# Antibody variants against a bacterial helix-turn-helix domain protein

Target: MKAARLETSPRLQRVLDYLSDGREHSTLDIVVGASVCAVNSCIAELRANGYHITCRREGDVWLYRLVARAEAA

Starting antibody Fv, numbered sequentially along each chain: VH: QVQLQQSRAELARPGASVKMSCKASGYTFNFGIIQWVKQRPGQALEWIGYIKILSGSTKNNQKFKDKATLTADKSSSTAYMQLSSLTSDDSAVYYCARLFLGIWYWGQGTTLTVSS VL: DIVLTQSPAILSVTPGDSVSLSCRASQSVRDYLHWYQQRSHESPRLLITYATLSASGIPSRFSGNGSGTDFTLNINSVETEDFGMYFCQQTGYDPWTFGGGTKLEIK

Predicted starting complex, target first:
Amino acid sequence: MKAARLETSPRLQRVLDYLSDGREHSTLDIVVGASVCAVNSCIAELRANGYHITCRREGDVWLYRLVARAEAA
Amino acid sequence: QVQLQQSRAELARPGASVKMSCKASGYTFNFGIIQWVKQRPGQALEWIGYIKILSGSTKNNQKFKDKATLTADKSSSTAYMQLSSLTSDDSAVYYCARLFLGIWYWGQGTTLTVSS
Amino acid sequence: DIVLTQSPAILSVTPGDSVSLSCRASQSVRDYLHWYQQRSHESPRLLITYATLSASGIPSRFSGNGSGTDFTLNINSVETEDFGMYFCQQTGYDPWTFGGGTKLEIK
């Protein structure tokens, strides 16, 4: 499935900007803070653009975090 | 390649203000985060704050709340830091750093000397 | 503010030695701890992020471990280009803070 290019996608840019502090944010935090509806799709597309975004579950809440790449180039 | 070019060295008098720049090249500047850091000679790094480029949202170290103002201009791919009411304690090298693809890239630093 | 205490302040070694640099936080920072190298007259360079993850292009002789309050940067078989300052930074809690640094110098 083709991911939108980051340079031309305002919604992906908003999500990336929101996550850019490197801290954990819930799905709802991202919906409200980045003004997006389909958080899962945005995260998948950002990963396709080369961003390492981790995800963990705490109770019923999913937490996302932008991190550095896991391996050296 | 990702490059951050900071403005050249500044010499200022006490009480003045300076505005430093941090210009990005080789990547998109429309989103992400820039942090600013102070380093006096032979001293540790000191965090000033950050700016989120798209929203313009900032967070400053309380120590620098009234000293440093962070802005960004997407059209010129440049982040700015203004330091006000300068004293000799403000003499230092100032760095900008940008997060790109999970990596913090650092500018070369701008040296500020405050003397009478 | 979370204080990061780095030790030792100065570490004198011969190329080929293996060393460990310590960074201790005054409160837990979970894994929000990053290591930087700063050679003389240069900008900092990211080595390790989130305590254990190598930055792109960093030699495998650099590794990090720890979580919470106690963190270590390991340099296996120090090379001549490795001499300089090493700083840790936490980004988990405002304000972000740096450690005081460890100087790695030739013996």

All structures and outcomes here are model predictions, untested by experiment.

## Heavy-chain F to I at position 31, light-chain R to F at position 30

The starting design is the first template. Heavy-chain F31 rests against target L6, Q13 and L16, and light-chain R30 forms a salt bridge with target E24. Is any binding penalty predicted from these changes?

Yes, a penalty. The variant has no reliable modelled placement, so contacts cannot show which change is responsible.

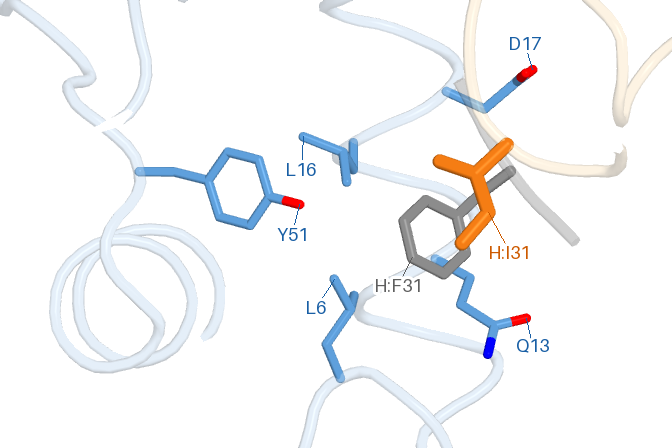
Heavy-chain F to I at position 31 near target L6, Q13 and L16, with old side chains gray, new ones orange and target residues blue. Only one of the repeated predictions is pictured each time, with dashes for its possible hydrogen bonds; a bond that most other predictions lack is treated as absent in the text.

## Heavy-chain T to P at position 28, light-chain D to A at position 94

Heavy-chain T28 grazes target E7, while light-chain D94 pairs with target R23. If we make these changes, do we lose predicted affinity?

Yes, it falls. Neither replacement holds a contact, and heavy-chain hydrogen bonds to target D17 and Y18 disappear. Losing the salt bridge may contribute, as may proline's rigidity.

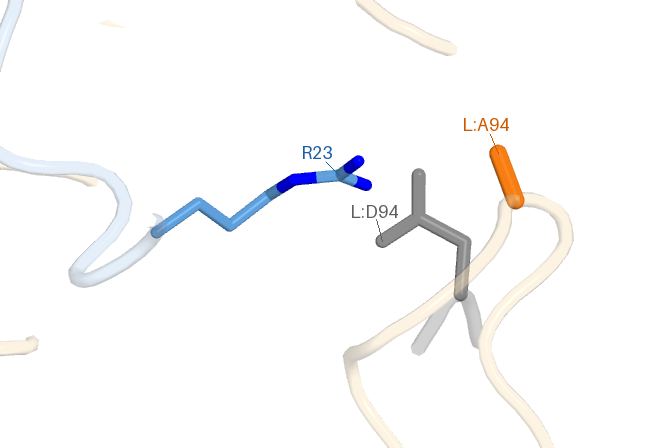
Light-chain D to A at position 94, beside target R23.

## Heavy-chain L to I at position 101, light-chain L to F at position 53

Heavy-chain L101 leans on target Y51, and light-chain L53 brushes target A68. Do these changes hurt or help modelled binding?

They hurt. Heavy-chain I101 reaches target Y51 and R69, while light-chain F53 makes no lasting contact. This does not readily explain the decline.

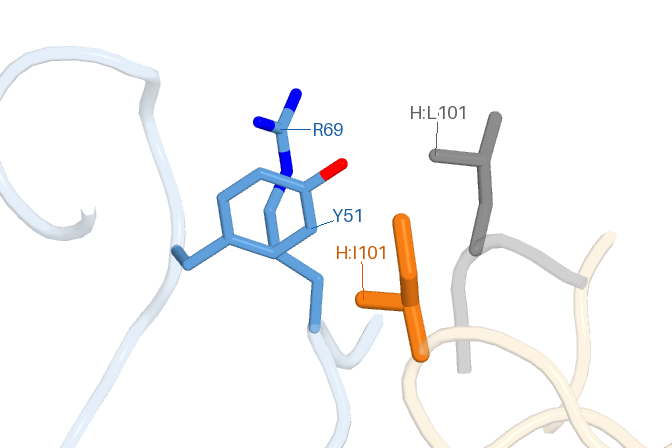
Heavy-chain L to I at position 101 near target Y51 and R69, with the old binder overlaid on the new pose.

## Heavy-chain K to Y at position 52

Heavy-chain K52, in CDR-H2, lies against target D17, forms a salt bridge with D21 and hydrogen-bonds to the Y18 backbone. Should we expect tyrosine to improve the binder?

Yes, improvement is expected, and this becomes the template. The tyrosine packs against target D17, Y18 and D21 and hydrogen-bonds to D21. Its broad ring and polar tip probably outweigh losing the salt bridge and several nearby bonds to D17.

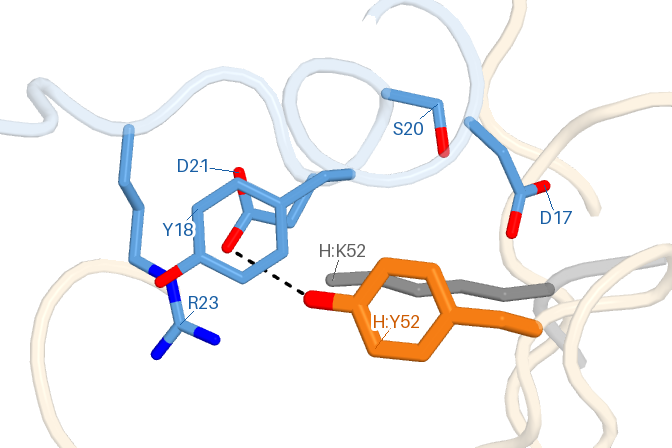
Heavy-chain K to Y at position 52, among target D17, Y18 and D21.

## Heavy-chain F to V at position 31 and L to E at position 101

Heavy-chain F31 now touches target L16 and D17, and heavy-chain L101 touches target Y51 and L66. Do these changes give the target a stronger predicted partner?

Yes, a stronger one, and both carry forward. The valine contacts target Q13, L16 and D17, while the glutamate forms a salt bridge with target R69. Charge pairing plausibly helps, though neither change is tested alone.

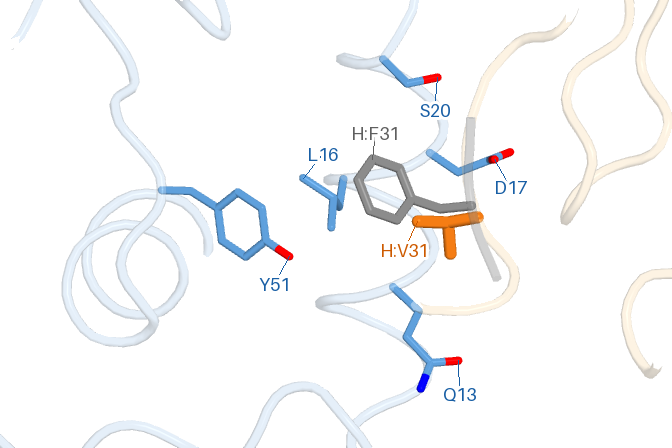
Heavy-chain F to V at position 31, near target Q13, L16 and D17.

## Heavy-chain F to S at position 29 and L to S at position 54

Heavy-chain F29 rests on target L6. Heavy-chain L54 covers target Q13, R14 and D17, bonding to D17 through its backbone. Does this variant improve on the template's predicted binding?

No, it declines sharply, and the antibody shifts. Heavy-chain S29 loses contact, and S54 only hydrogen-bonds to target D17. Serines are probably too small to cover these surfaces.

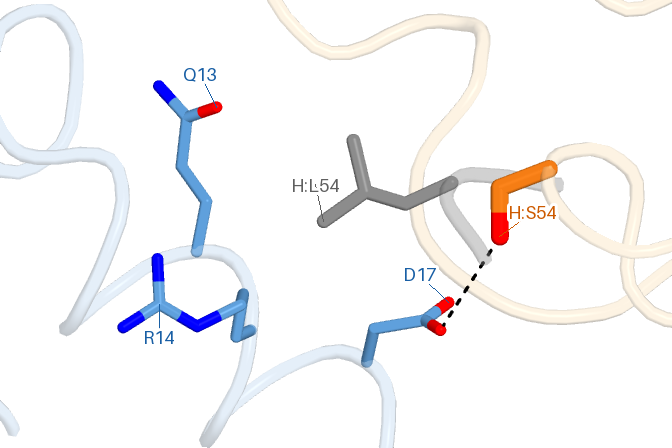
Heavy-chain L to S at position 54, near target Q13, R14 and D17.

## Heavy-chain Y to K at position 52, light-chain R to E at position 30

Heavy-chain Y52 spans target D17, Y18 and D21. Light-chain R30 pairs with target E24 but sits near positively charged R56. Is any binding penalty predicted?

Yes, a large one. The lysine regains its salt bridge to target D21, but the glutamate finds no partner. Giving up the ring and placing an acid near target E24 probably both cost.

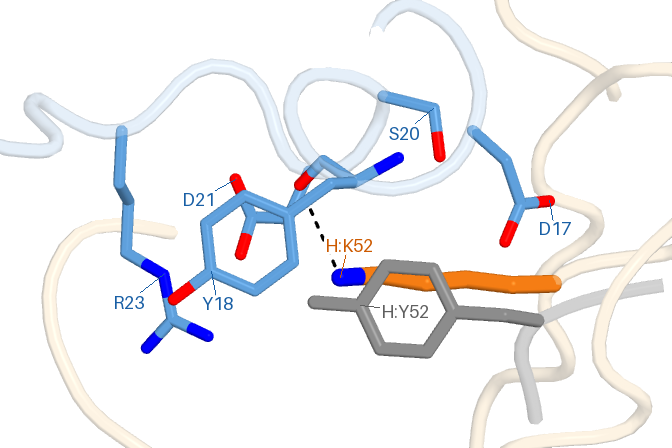
Heavy-chain Y to K at position 52, among target D17, Y18 and D21.

## Heavy-chain F to N at position 29, light-chain G to D at position 92

Heavy-chain F29 contacts target L6, and light-chain G92 skims target R23. Do we lose predicted affinity with these changes?

Yes, it falls steeply. The asparagine trades packing for a hydrogen bond to target Y51, and the aspartate forms no salt bridge with target R23. Lost hydrophobic contact is one plausible cause.

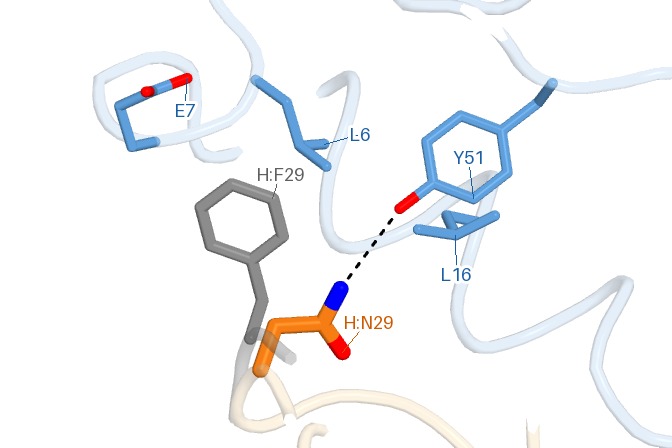
Heavy-chain F to N at position 29, near target L6 and Y51.

## Heavy-chain I to Y at position 33, light-chain G to P at position 92

Heavy-chain I33 sits against target S20 and D21, its backbone bonding to S20. Light-chain G92 grazes target R23. Do these changes hurt or help modelled binding?

They hurt badly, leaving no dependable placement. Tyrosine may crowd the interface or proline may distort CDR-L3, but there are no contacts to confirm either.

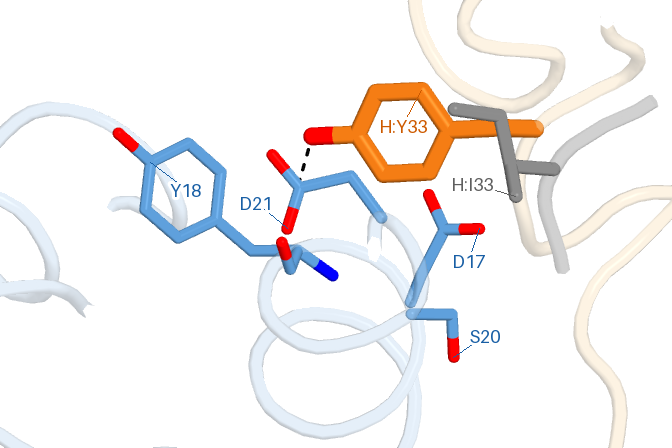
Heavy-chain I to Y at position 33, near target S20 and D21.

## Heavy-chain Y to K at position 52, light-chain L to T at position 53

Heavy-chain Y52 covers target D17, Y18 and D21, and light-chain L53 touches target E71 in this template. Should we expect this variant to bind better?

No, expect a decline. The lysine again pairs with target D21, the threonine loses contact, and several heavy-chain backbone bonds vanish. This fits the earlier preference for tyrosine, though threonine may contribute.

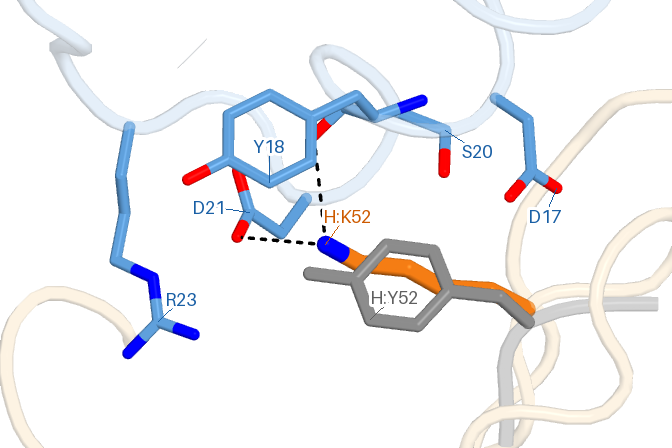
Heavy-chain Y to K at position 52, beside target D17, Y18 and D21.

## Heavy-chain V to W at position 31, light-chain Y to W at position 32

Heavy-chain V31 meets target Q13, L16 and D17. Light-chain Y32 lies against target R23 and R65 and bonds to the E24 backbone. Do two tryptophans make a stronger predicted partner?

No, a far weaker one. Heavy-chain W31 adds target L6, and light-chain W32 bonds to the target G22 backbone instead. Their bulk may displace neighbours: heavy-chain F29 loses target L6, and light-chain Y50 loses its bond to target G22.

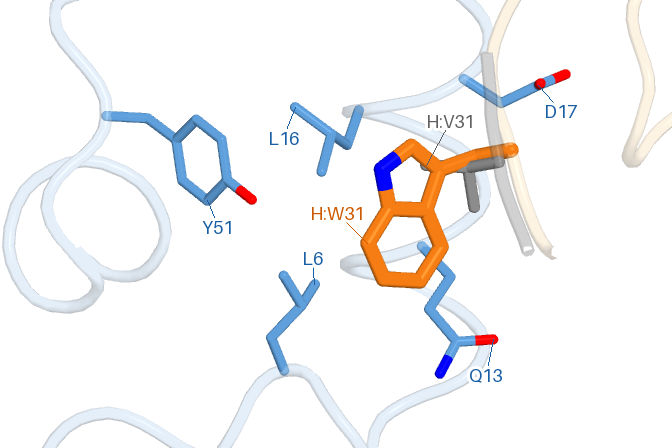
Heavy-chain V to W at position 31, near target L6, Q13, L16 and D17.

## Heavy-chain G to I at position 102, light-chain R to I at position 30

Heavy-chain G102 brushes target A68, and light-chain R30 pairs with target E24. Does predicted binding improve over the template?

No, it declines. Heavy-chain I102 gains packing against target V67 and A68, but light-chain I30 holds no contact. The lost salt bridge may matter more, or CDR-H3 may need glycine's flexibility.

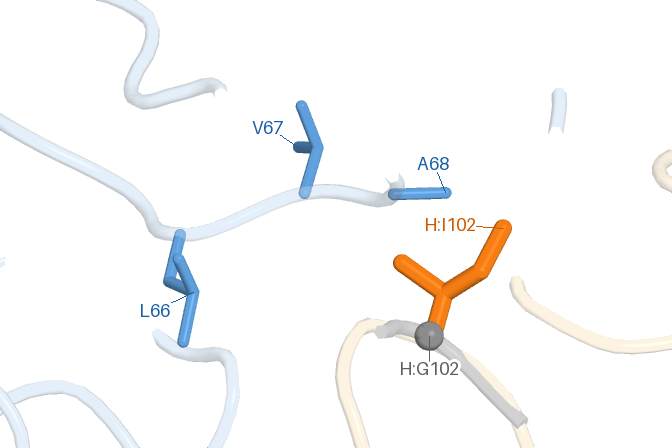
Heavy-chain G to I at position 102, near target V67 and A68.

## Heavy-chain Y to D at position 52 and S to N at position 55

Heavy-chain Y52 packs against target D17, Y18 and D21, and the heavy-chain S55 backbone bonds to target D17. Is any binding penalty predicted?

Yes, a severe one. The antibody shifts, and neither replacement keeps a contact. The new aspartate lacks the ring and is probably repelled by target D17 and D21.

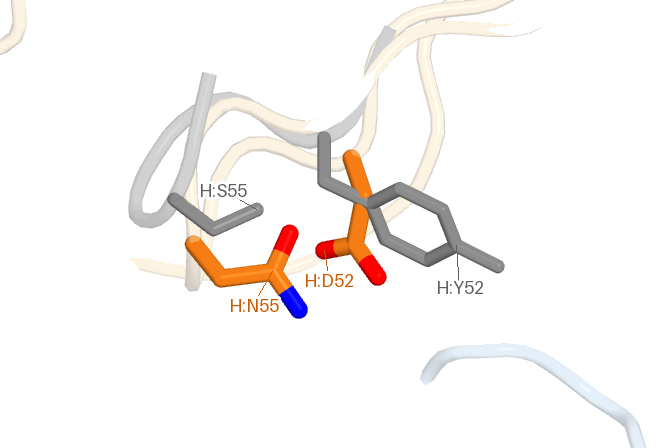
Heavy-chain Y to D at position 52 and S to N at position 55, with the old binder overlaid on the new pose and no target residue near enough to draw.

## Heavy-chain L to F at position 99 and W to F at position 104

Heavy-chain L99 touches target D21, while heavy-chain W104 has no persistent target contact. If we make these changes, do we lose predicted affinity?

No, we gain it, and this becomes the template. Heavy-chain F99 still touches target D21, and F104 stays off the target. The unchanged heavy-chain F100, however, now packs against target L16, Y51 and L66. The pair may reshape CDR-H3 so that this ring reaches a hydrophobic patch.

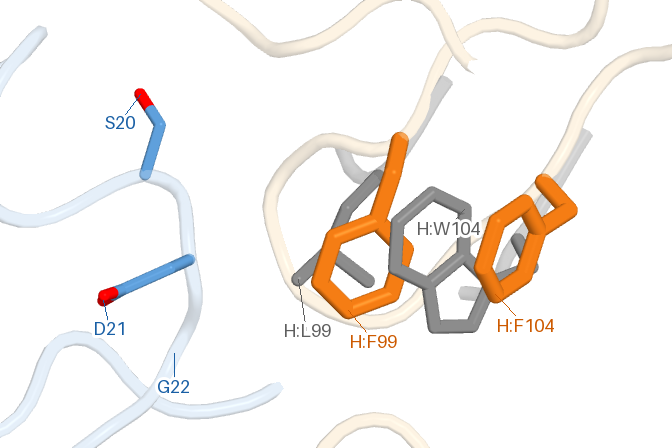
Heavy-chain L to F at position 99 and W to F at position 104, with target S20, D21 and G22.

## Light-chain Y to H at position 93

Light-chain Y93 only skims target R23. Does histidine hurt or help modelled binding?

Neither, so the template stands. Histidine is just as marginal a contact, suggesting that this side chain contributes little.

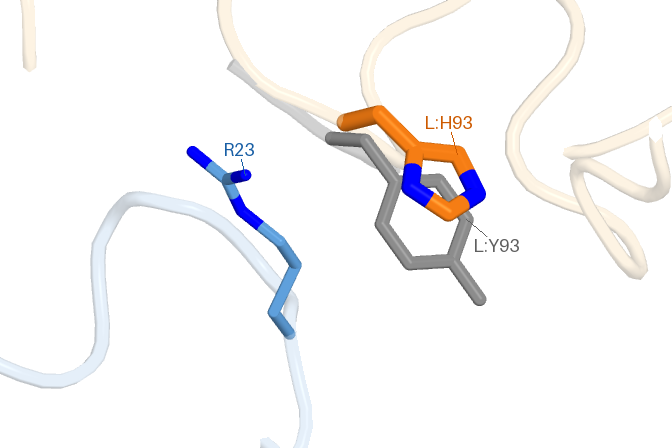
Light-chain Y to H at position 93, beside target R23.

## Heavy-chain G to I at position 32 and G to A at position 102

The heavy-chain G32 backbone bonds to target S20, and heavy-chain G102 grazes target A68. Should we expect these changes to improve the binder?

No, expect a steep decline, with no trustworthy placement. Either glycine may provide clearance or a backbone shape that larger residues cannot, but contacts offer no evidence.

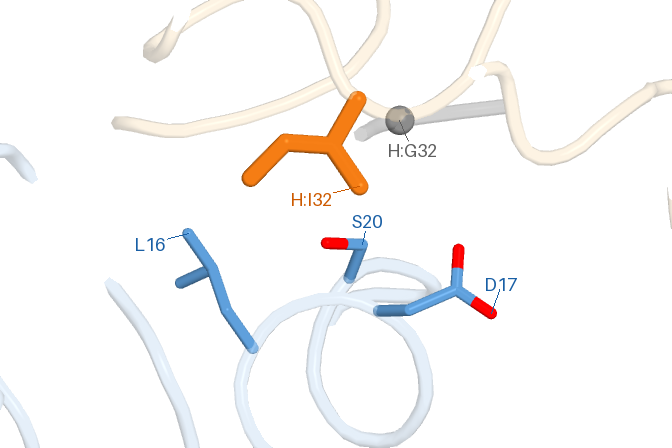
Heavy-chain G to I at position 32, near target L16, D17 and S20.

## Heavy-chain F to Y at position 29 and L to H at position 54

Heavy-chain F29 rests on target L6. Heavy-chain L54 touches target Q13 and D17, with a backbone bond to D17. Is this variant a stronger predicted partner?

No, a roughly equivalent one, and the template stays. The tyrosine contacts target L6 and E7, while the histidine meets target R14 and D17 and keeps the backbone bond. Unlike serines, both seem large enough to preserve packing.

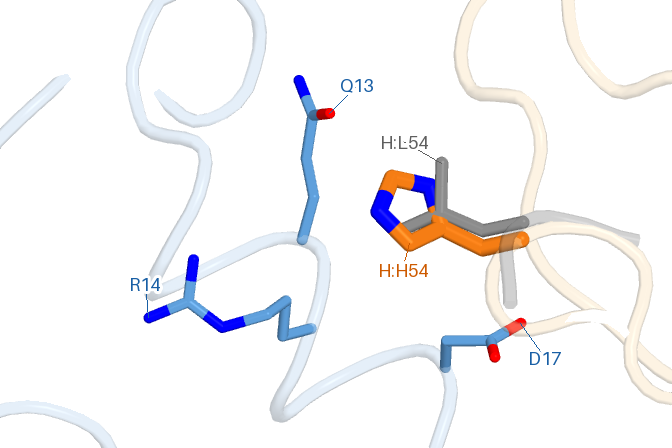
Heavy-chain L to H at position 54, near target Q13, R14 and D17.

## Heavy-chain F to Y at position 100 and E to L at position 101

Heavy-chain F100 sits against target L16, Y51 and L66. Heavy-chain E101 touches target Y51 and L66 and pairs with R69. Does predicted binding improve over the template?

No, it drops sharply. The tyrosine trades its packing for a hydrogen bond to target Y51, and the leucine keeps Y51 and L66 but loses R69. A hydroxyl in a hydrophobic patch and a missing salt bridge could each be costly.

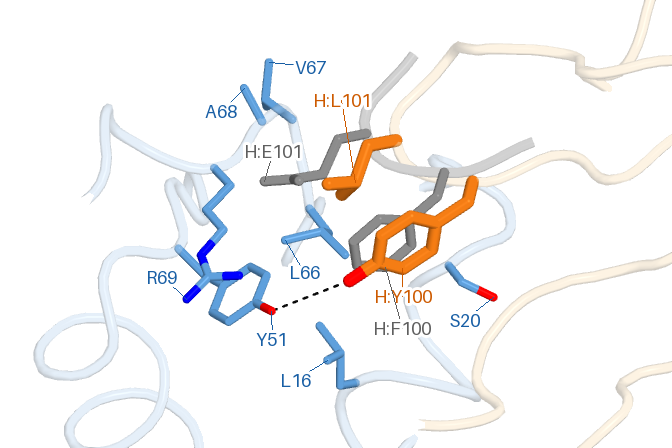
Heavy-chain F to Y at position 100 and E to L at position 101, near target L16, Y51, L66 and R69.

## The best design and what the target wants

The best design, predicted to bind far better than the start, carries heavy-chain V31, Y52, F99, E101 and F104: VH: QVQLQQSRAELARPGASVKMSCKASGYTFNVGIIQWVKQRPGQALEWIGYIYILSGSTKNNQKFKDKATLTADKSSSTAYMQLSSLTSDDSAVYYCARFFEGIFYWGQGTTLTVSS VL: DIVLTQSPAILSVTPGDSVSLSCRASQSVRDYLHWYQQRSHESPRLLITYATLSASGIPSRFSGNGSGTDFTLNINSVETEDFGMYFCQQTGYDPWTFGGGTKLEIK

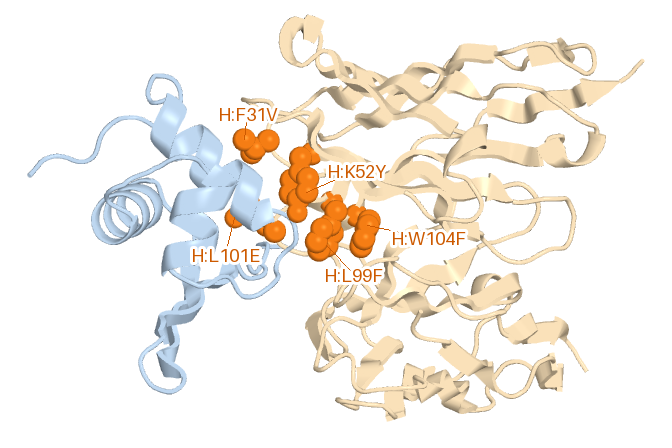
The final complex, with the target pale blue, the binder pale orange and side chains that differ from the start as orange spheres.

The clearest predicted preference is for tyrosine at heavy-chain position 52, covering target D17 and Y18 and hydrogen-bonding to D21. The other lessons rest largely on paired changes and are less certain.

On the heavy chain, the predictions favor F100 against target L16, Y51 and L66, alongside F99 and F104, and an acid at 101 facing target R69. They also favor an aromatic at 29 against target L6, a compact valine at 31, and leucine or histidine at 54, with G32 and I33 held close to target S20. On the light chain, they favor keeping Y32 against target R23 and R65, and the charge pairs of R30, D31 and D94 with target E24, R65 and R23, respectively.

The predictions argue against an acid at heavy-chain 52, small polar residues at heavy-chain 29 and 54, added bulk at heavy-chain 31 to 33, and replacing heavy-chain G102 or light-chain G92.